Tuning an antibody Fv against YtxJ

The starting design is an antibody Fv that sits against loops, helices and a strand of YtxJ, a bacillithiol system redox-active protein from Bacillales. Nothing here has been tested in the lab: the structures and all effects on binding are a model's predictions.

Target: MKGYEEVTSVNQWKDILEESKKQQVLLLKHSTTCPVSAHAYREFTSFDSPIKTYLVKVIESRAVSNEIGNDLAIRHESPQVFLITNGNAIWSASHWKITKKEMEKAVESI

Starting design: VH: QVQLVQSGAEVKKPGASVKVSCKGSGYTFIDYATHWVRQAPGQRLEWIGEIILGDGDIKYNQKFKGRVTLTVDISASTAYMELSSLRSEDTAVYYCARMEPYSGEVPGMDIWGQGTLVTVSS VL: DVVMTQSPLSLPVTPGEPASISCRSSQSLQINPGDDKLNWYLQKPGQSPQLLIYGASNRFSGVPDRFSGSGSGTDFTLKISRVEAEDVGVYYCMQNLYSPFTFGQGTKVEIK

This is the structural model for those sequences.
């Protein structure tokens, strides 16, 4: 079982933004062709998240990836993970810094 | 030795387009993003955009609103920036620079091209 | 766009003396504590910019240890402990947390 829901449309993303006003959500921007992203994906899927958890494939769902960057106003990186509350990223990690430990710390700290 | 070598200076009339090339050597070209930055005379540096080869992401500064196109020729290890509908305020030195996008070890533009002067005048 | 404001804009220095350059952003440059997306560049006369500091405080490879960066959130400082003649040029701060990347106005350091 993946432990995440894949986001494939802008409408799904907008719904997630609205959900973030009620509870925290975790979202990974994933590149299916990048070794660093493959490592981050393994860390992400090994994390037993206590909050709703999403993934976007940045190449296959580029319109969604672009809209996430527009809505959060944060520069695109790949891989990149966000902890989102009230429509804002309150924690983020990119590249080799995406680890199970760092995600656990971020979620536990609030 | 790692370097970026840009095409030579250009003089253009208002309304024309310019395409600046940036050839990378001494490194694995596809492992790096290419950024474009310009500097008008006496002005601060201004970010134009980036192209990341690994995931195909292209980002533009919205200030240029559809006037800029970033492309790459991987087999030639060469990046291109095309700026259309040129105005006199586009007169600047245009730089390419690389940034490693995947590991995050050095999140900065560590190698820059020599710059390409583009002059827009009637 | 995030506005980056440097001070001073002109900094005449005596060789061997310290120098300090301030950079302030209109928005916080950290999402995580201790992870500030702030770079410093030096553009020597007639040259392309060169990276000095990334992540607010990390010295890029080959940069002399007389250069140090500090600060967090919205307020950042570049210090040169003992200015040398080769340090003349324009210093720029840049933020790379938000798109588009934005630079400060630059601080021109010159020998007096």
């Amino acid at each position: 079982m993946k432990g995440y829901e894949e986001v494939t449309s802008v409408n799904q993303w907008k719904d997630i933004l609205e959900e973030s006003k009620k509870q925290q959500v975790l979202l990974l921007k994933h590149s299916t062709t990048c070794p660093v992203s493959a490592h981050a994906y393994r860390e992400f899927t090994s994390f037993d998240s206590p909050i709703k958890t999403y993934l976007v494939k940045v190449i296959e769902s580029r319109a969604v990836s672009n809209e996430i960057g527009n809505d959060l106003a944060i520069r695109h990186e790949s891989p990149q993970v966000f902890l989102i509350t009230n429509g804002n990223a309150i924690w983020s990690a990119s590249h080799w810094k995406i680890t199970k430990k760092e995600m656990e710390k971020a979620v536990e700290s609030i | 030795q790692v370097q970026l070598v840009q095409s030579g200076a250009e003089v253009k009339k208002p309304g024309a387009s310019v395409k600046v090339s940036c050839k990378g050597s001494g490194y694995t070209f596809i492992d790096y993003a290419t950024h474009w930055v310009r500097q008008a005379p006496g002005q601060r540096l201004e970010w134009i955009g980036e192209i990341i080869l690994g995931d195909g992401d292209i980002k533009y500064n919205q200030k240029f609103k559809g006037r800029v196109t970033l492309t790459v020729d991987i087999s030639a290890s060469t990046a291109y920036m095309e700026l259309s509908s040129l105005r006199s305020e586009d007169t600047a030195v245009y730089y390419c620079a690389r940034m490693e996008p995947y590991s995050g070890e050095v999140p900065g533009m560590d190698i820059w091209g020599q710059g390409t002067l583009v002059t827009v005048s009637s | 766009d995030v506005v980056m404001t440097q001070s001073p804009l002109s900094l005449p220095v005596t060789p061997g003396e310290p120098a300090s350059i301030s950079c302030r952003s209109s928005q916080s440059l950290q999402i995580n504590p201790g992870d500030d997306k702030l770079n410093w560049y030096l553009q020597k006369p007639g040259q392309s910019p060169q990276l000095l500091i990334y992540g607010a405080s990390n010295r890029f490879s080959g940069v002399p240890d007389r250069f140090s960066g500090s600060g967090s959130g919205t307020d950042f400082t570049l210090k040169i402990s003992r200015v040398e003649a080769e340090d003349v040029g324009v210093y720029y701060c840049m933020q790379n947390l938000y798109s588009p990347f934005t630079f400060g106005q630059g601080t021109k350091v010159e020998i007096k």

Residues are numbered sequentially along each chain. In VH, CDR-H2 forms salt bridges with target Arg62 and Arg75, while CDR-H3 reaches target Cys34, Val36 and His95. In VL, CDR-L1 lies on the strand around target Trp91, and CDR-L3 follows target Ala73 to Arg75.

The first variant, VH Ser103His in CDR-H3, is predicted to bind more weakly than the start. Serine only grazes target Val36, His95 and Trp96, and with histidine the model cannot place the antibody reliably. The ring may be too bulky here.

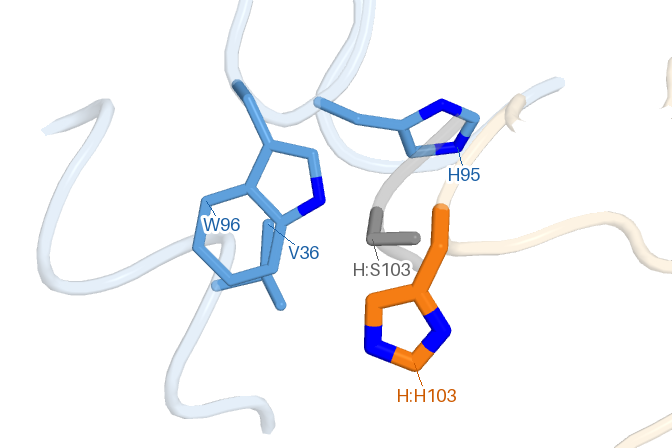
VH Ser103His near target Val36, His95 and Trp96, with the old side chain gray, the new one orange and target residues blue. Here and below, any dashes link polar atoms that lie close in one sampled model; the description keeps to bonds found in a majority of the models.

With VH Gly54His and VH Asp55Leu together in CDR-H2, computed binding goes down. Gly54 has a backbone hydrogen bond to target Thr33, while Asp55 rests on target Val58 and Ile59 and hydrogen-bonds to Arg62 and His76. The variant has no dependable pose. Leucine cannot replace aspartate's side-chain hydrogen bonding, but either change could be responsible.

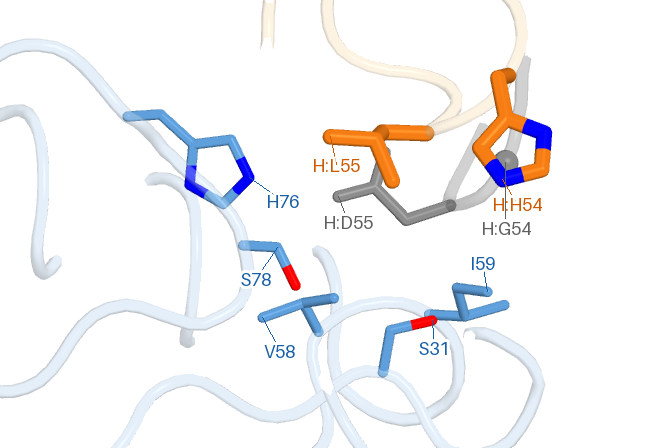
VH Gly54His and Asp55Leu near target Val58, Ile59, His76 and Ser78.

Pairing VH Gly104Pro with VL Asp35Lys is expected to give a weaker binder. The CDR-H3 glycine bonds through its backbone to target His95, and the CDR-L1 aspartate brushes target Lys97. The new contacts are uncertain. Proline could strain the loop, or the added lysine could repel the target's.

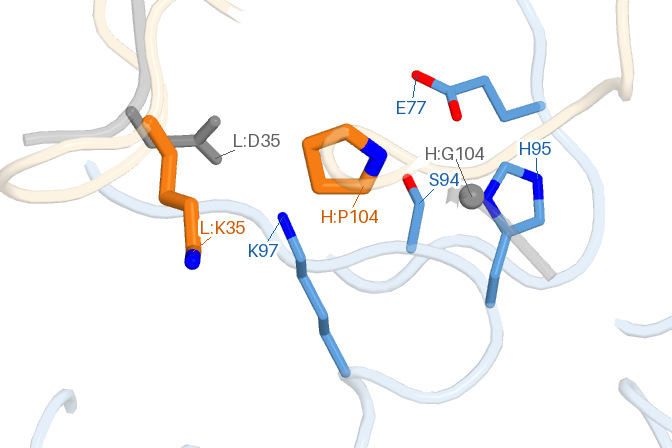
VH Gly104Pro and VL Asp35Lys, laid onto the earlier design's pose, near target His95 and Lys97.

A variant carrying VH His35Asp and VH Asp55Thr is predicted to bind more weakly. His35, in CDR-H1, hardly reaches target Arg75, whereas Asp55 is closely engaged around target His76. That makes losing Asp55 the likelier cause, though the changes are not separated and no clear pose emerges.

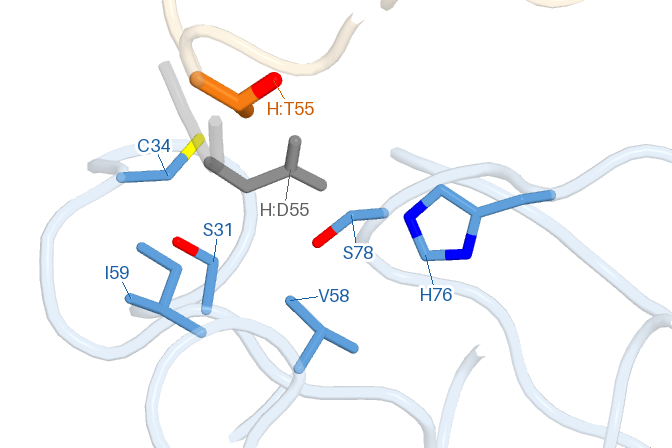
VH Asp55Thr near target Val58, Ile59, His76 and Ser78.

For VL Tyr98Leu in CDR-L3, computed binding goes down. Tyrosine lies against target Ala73 and Ile74, and leucine leaves the antibody's placement in doubt. A broad ring probably covers this patch better than a branched side chain.

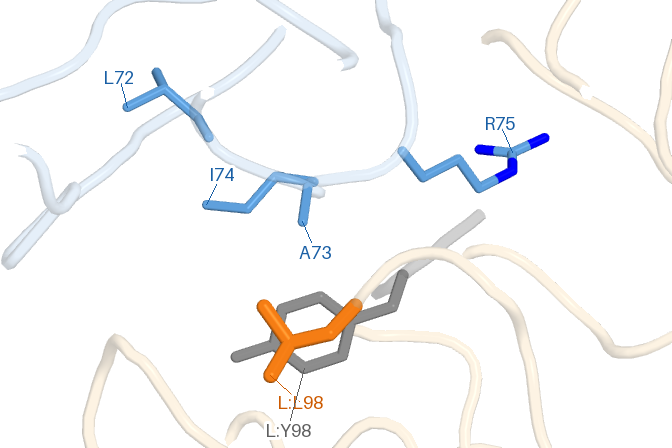
VL Tyr98Leu near target Ala73 and Ile74.

VH Gly104Ala, on its own, is expected to make a weaker binder. Whether the backbone bond to target His95 survives is unclear, since the complex is not modelled convincingly. The loop may need a backbone shape that only glycine adopts easily, which would also fit the proline variant.

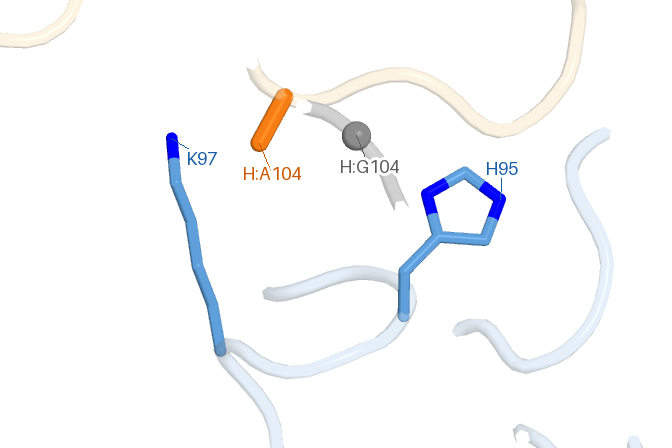
VH Gly104Ala near target His95 and Lys97.

VH Pro101Ala, in the same loop, is predicted to bind more tightly. Alanine keeps proline's backbone hydrogen bond to target His95, while VH Gly104 loses its own. These contacts do not explain the gain, though removing proline's ring may let the loop relax. This variant replaces the start as the best design so far.

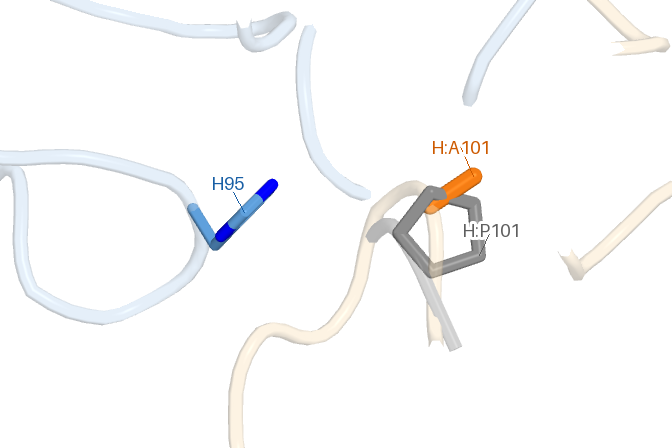
VH Pro101Ala beside target His95.

Adding VH Lys59Thr in CDR-H2 leaves computed binding about the same. Lysine hydrogen-bonds to target Asn66, and threonine finds no lasting partner. Elsewhere, VH Asp57 gains a hydrogen bond to target His76 and VH Tyr102 leaves target Val36. The lysine's bond seems dispensable, but the change is not kept.

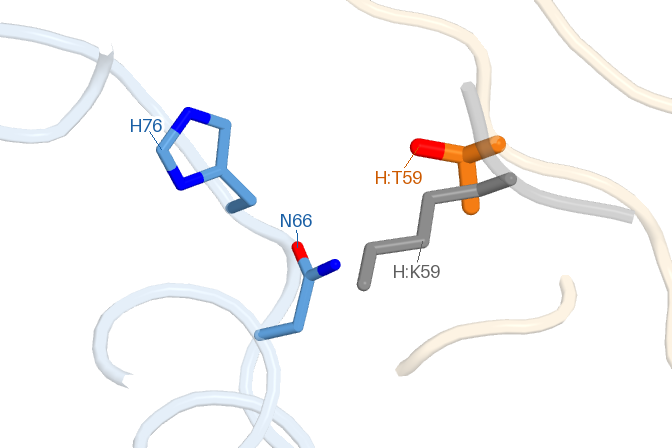
VH Lys59Thr near target Asn66 and His76.

With VL Asn32His in CDR-L1, the design is expected to be a far weaker binder. Asparagine sits against target Trp91 and hydrogen-bonds to the backbone of target Ser92. Histidine yields no trustworthy pose, perhaps because its ring cannot fit so close to the strand.

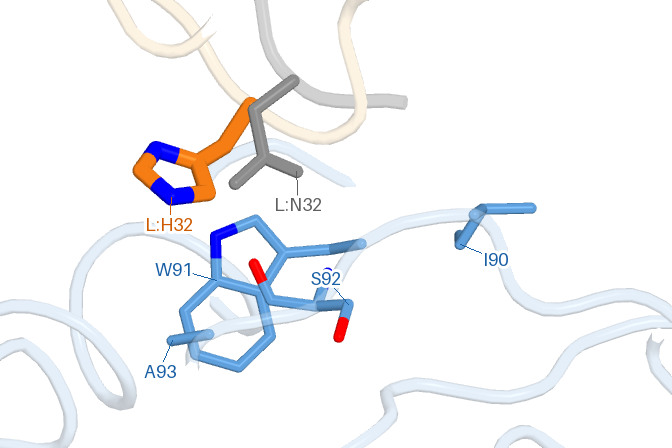
VL Asn32His near target Trp91 and Ser92.

When VH Asp57Phe and VH Tyr102Met come together, computed binding goes up. Position 57 gives up its salt bridge with target Arg62 and sets an aromatic ring against target His76. Methionine only skims target Cys34, Val36 and His95, where tyrosine pressed on the first two. Among other shifts, VL Ser99 gains a backbone bond with target Ala73, and VH Lys59 loses its bond to target Asn66. Neither change can take sole credit, and both carry forward.

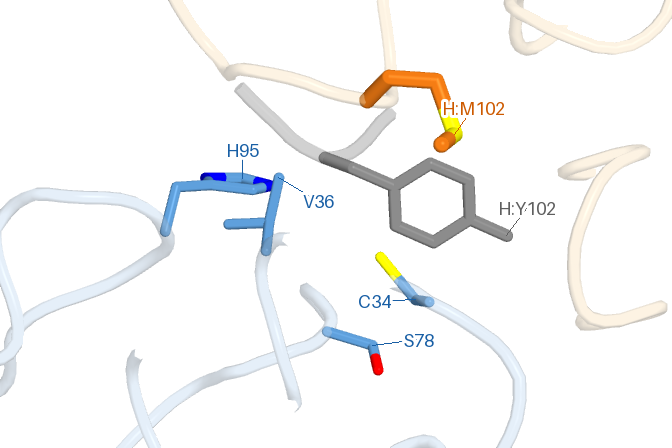
VH Tyr102Met near target Cys34, Val36 and His95.

VH Gly54His, now made alone, is predicted to bind far more tightly than the best design so far. Glycine has no steady contact in this background, and histidine lightly touches target Thr33, Cys34 and Ser78. VH Met102 gains a backbone bond to target His95, while VH Glu50 loses its salt bridge with target Arg75. Histidine may fill a gap, though such light contacts hardly explain so large a gain. The change is kept. It also casts suspicion on Asp55Leu in the earlier pair, although the background differs.

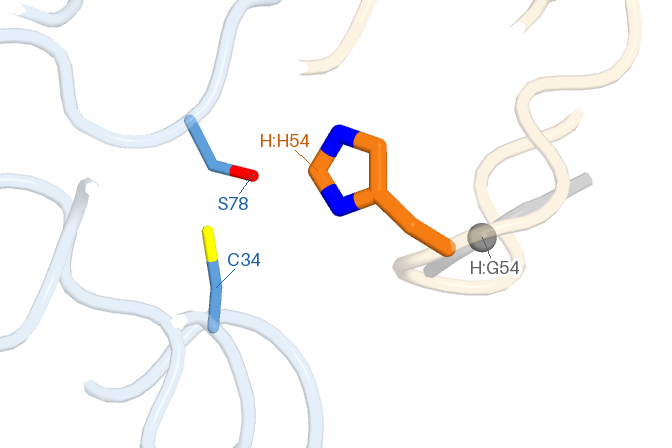
VH Gly54His near target Cys34 and Ser78.

VL Asn32Ser is expected to bind about equally well. Serine stays against target Trp91 but lacks the bond to target Ser92, which now pairs with the backbone of VL Ile31. That may compensate, and it fits the idea that position 32 needs to be small. Asparagine stays.

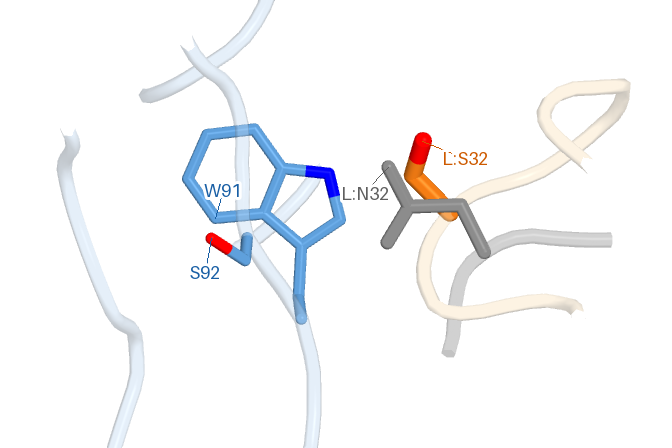
VL Asn32Ser near target Trp91 and Ser92.

After VH His54Ile, computed binding is essentially unchanged. Isoleucine trades histidine's glancing contacts for firmer packing against target Cys34, and VH Asp55 settles onto target Ile59. Filling this space seems to matter more than histidine's particular chemistry. Histidine is retained.

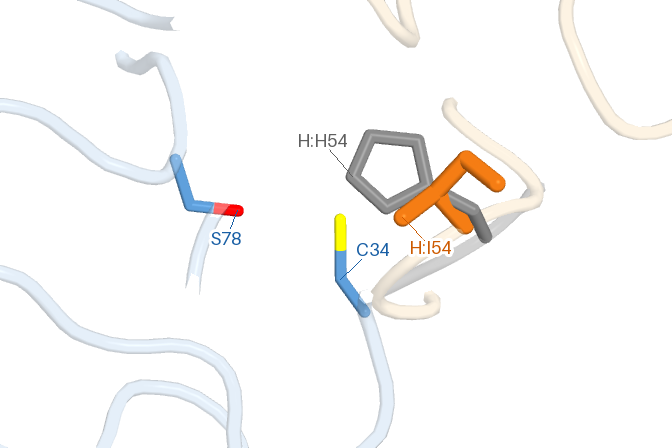
VH His54Ile near target Cys34 and Ser78.

The combination of VH Ser103Val and VL Ser99Lys is predicted to bind far more weakly. Both serines make only faint contact, whereas valine meets target Trp96 and the CDR-L3 lysine lies against target Arg75. The backbone bond to target His95 also moves from VH Met102 to VH Ala101. Repulsion between lysine and arginine could be the cost, as could a displaced CDR-H3.

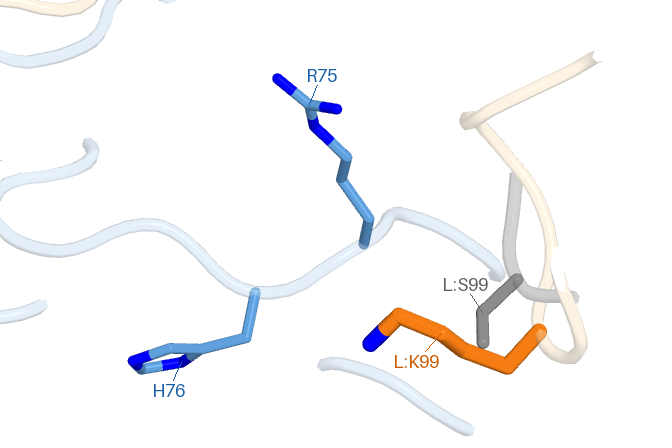
VL Ser99Lys near target Arg75 and His76.

With VH Phe57Val, computed binding goes down sharply. Valine still touches target His76, but VH Asp55 loses a hydrogen bond to target Ser78, and the return of the salt bridge between VH Glu50 and target Arg75 does not rescue the design. Phenylalanine's flat ring probably covers His76 in a way valine cannot.

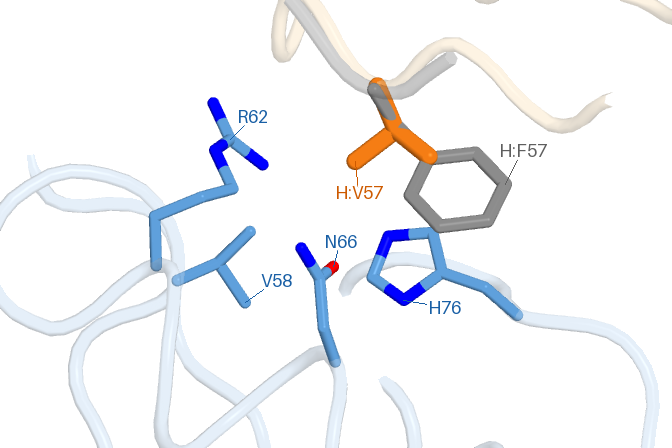
VH Phe57Val near target Arg62 and His76.

The best design overall carries VH Gly54His, Asp57Phe, Pro101Ala and Tyr102Met, with VL unchanged. It is expected to be a far stronger binder than the start, and its interface is modelled with confidence.

Final design: VH: QVQLVQSGAEVKKPGASVKVSCKGSGYTFIDYATHWVRQAPGQRLEWIGEIILHDGFIKYNQKFKGRVTLTVDISASTAYMELSSLRSEDTAVYYCARMEAMSGEVPGMDIWGQGTLVTVSS VL: DVVMTQSPLSLPVTPGEPASISCRSSQSLQINPGDDKLNWYLQKPGQSPQLLIYGASNRFSGVPDRFSGSGSGTDFTLKISRVEAEDVGVYYCMQNLYSPFTFGQGTKVEIK

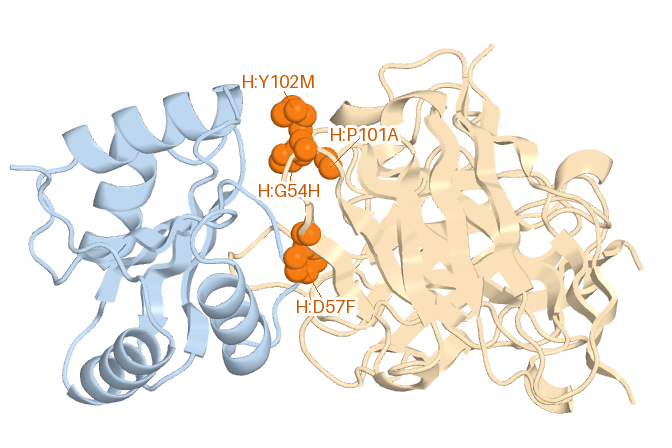
The whole final complex, with the target pale blue, the binder pale orange and side chains that differ from the start as orange spheres.

The predictions favor a binder that grips the loop around target His76. In VH, that means an aromatic ring at 57, aspartate at 55 to hydrogen-bond with target His76 and Ser78, and a space-filling residue such as histidine or isoleucine at 54. CDR-H3 fares best with alanine at 101, serine at 103 and glycine at 104. Its Met102, never tested alone, lies on target Val36 and bonds through its backbone to target His95.

In VL, the favored interface has hydrophobic Ile31 and a small polar residue at 32 against the strand around target Trp91. Aromatic VL Tyr98 and Phe101, with the backbone of VL Leu97, hold target Ala73 to Arg75. The predictions argue against bulk at VL 32 and against losing the rings at VH 57 or VL 98. Less certainly, they discourage replacing VH Asp55 or putting positive charge beside target Arg75 or Lys97. Close fit appears to count for more than salt bridges, since neither starting salt bridge survives in the final design.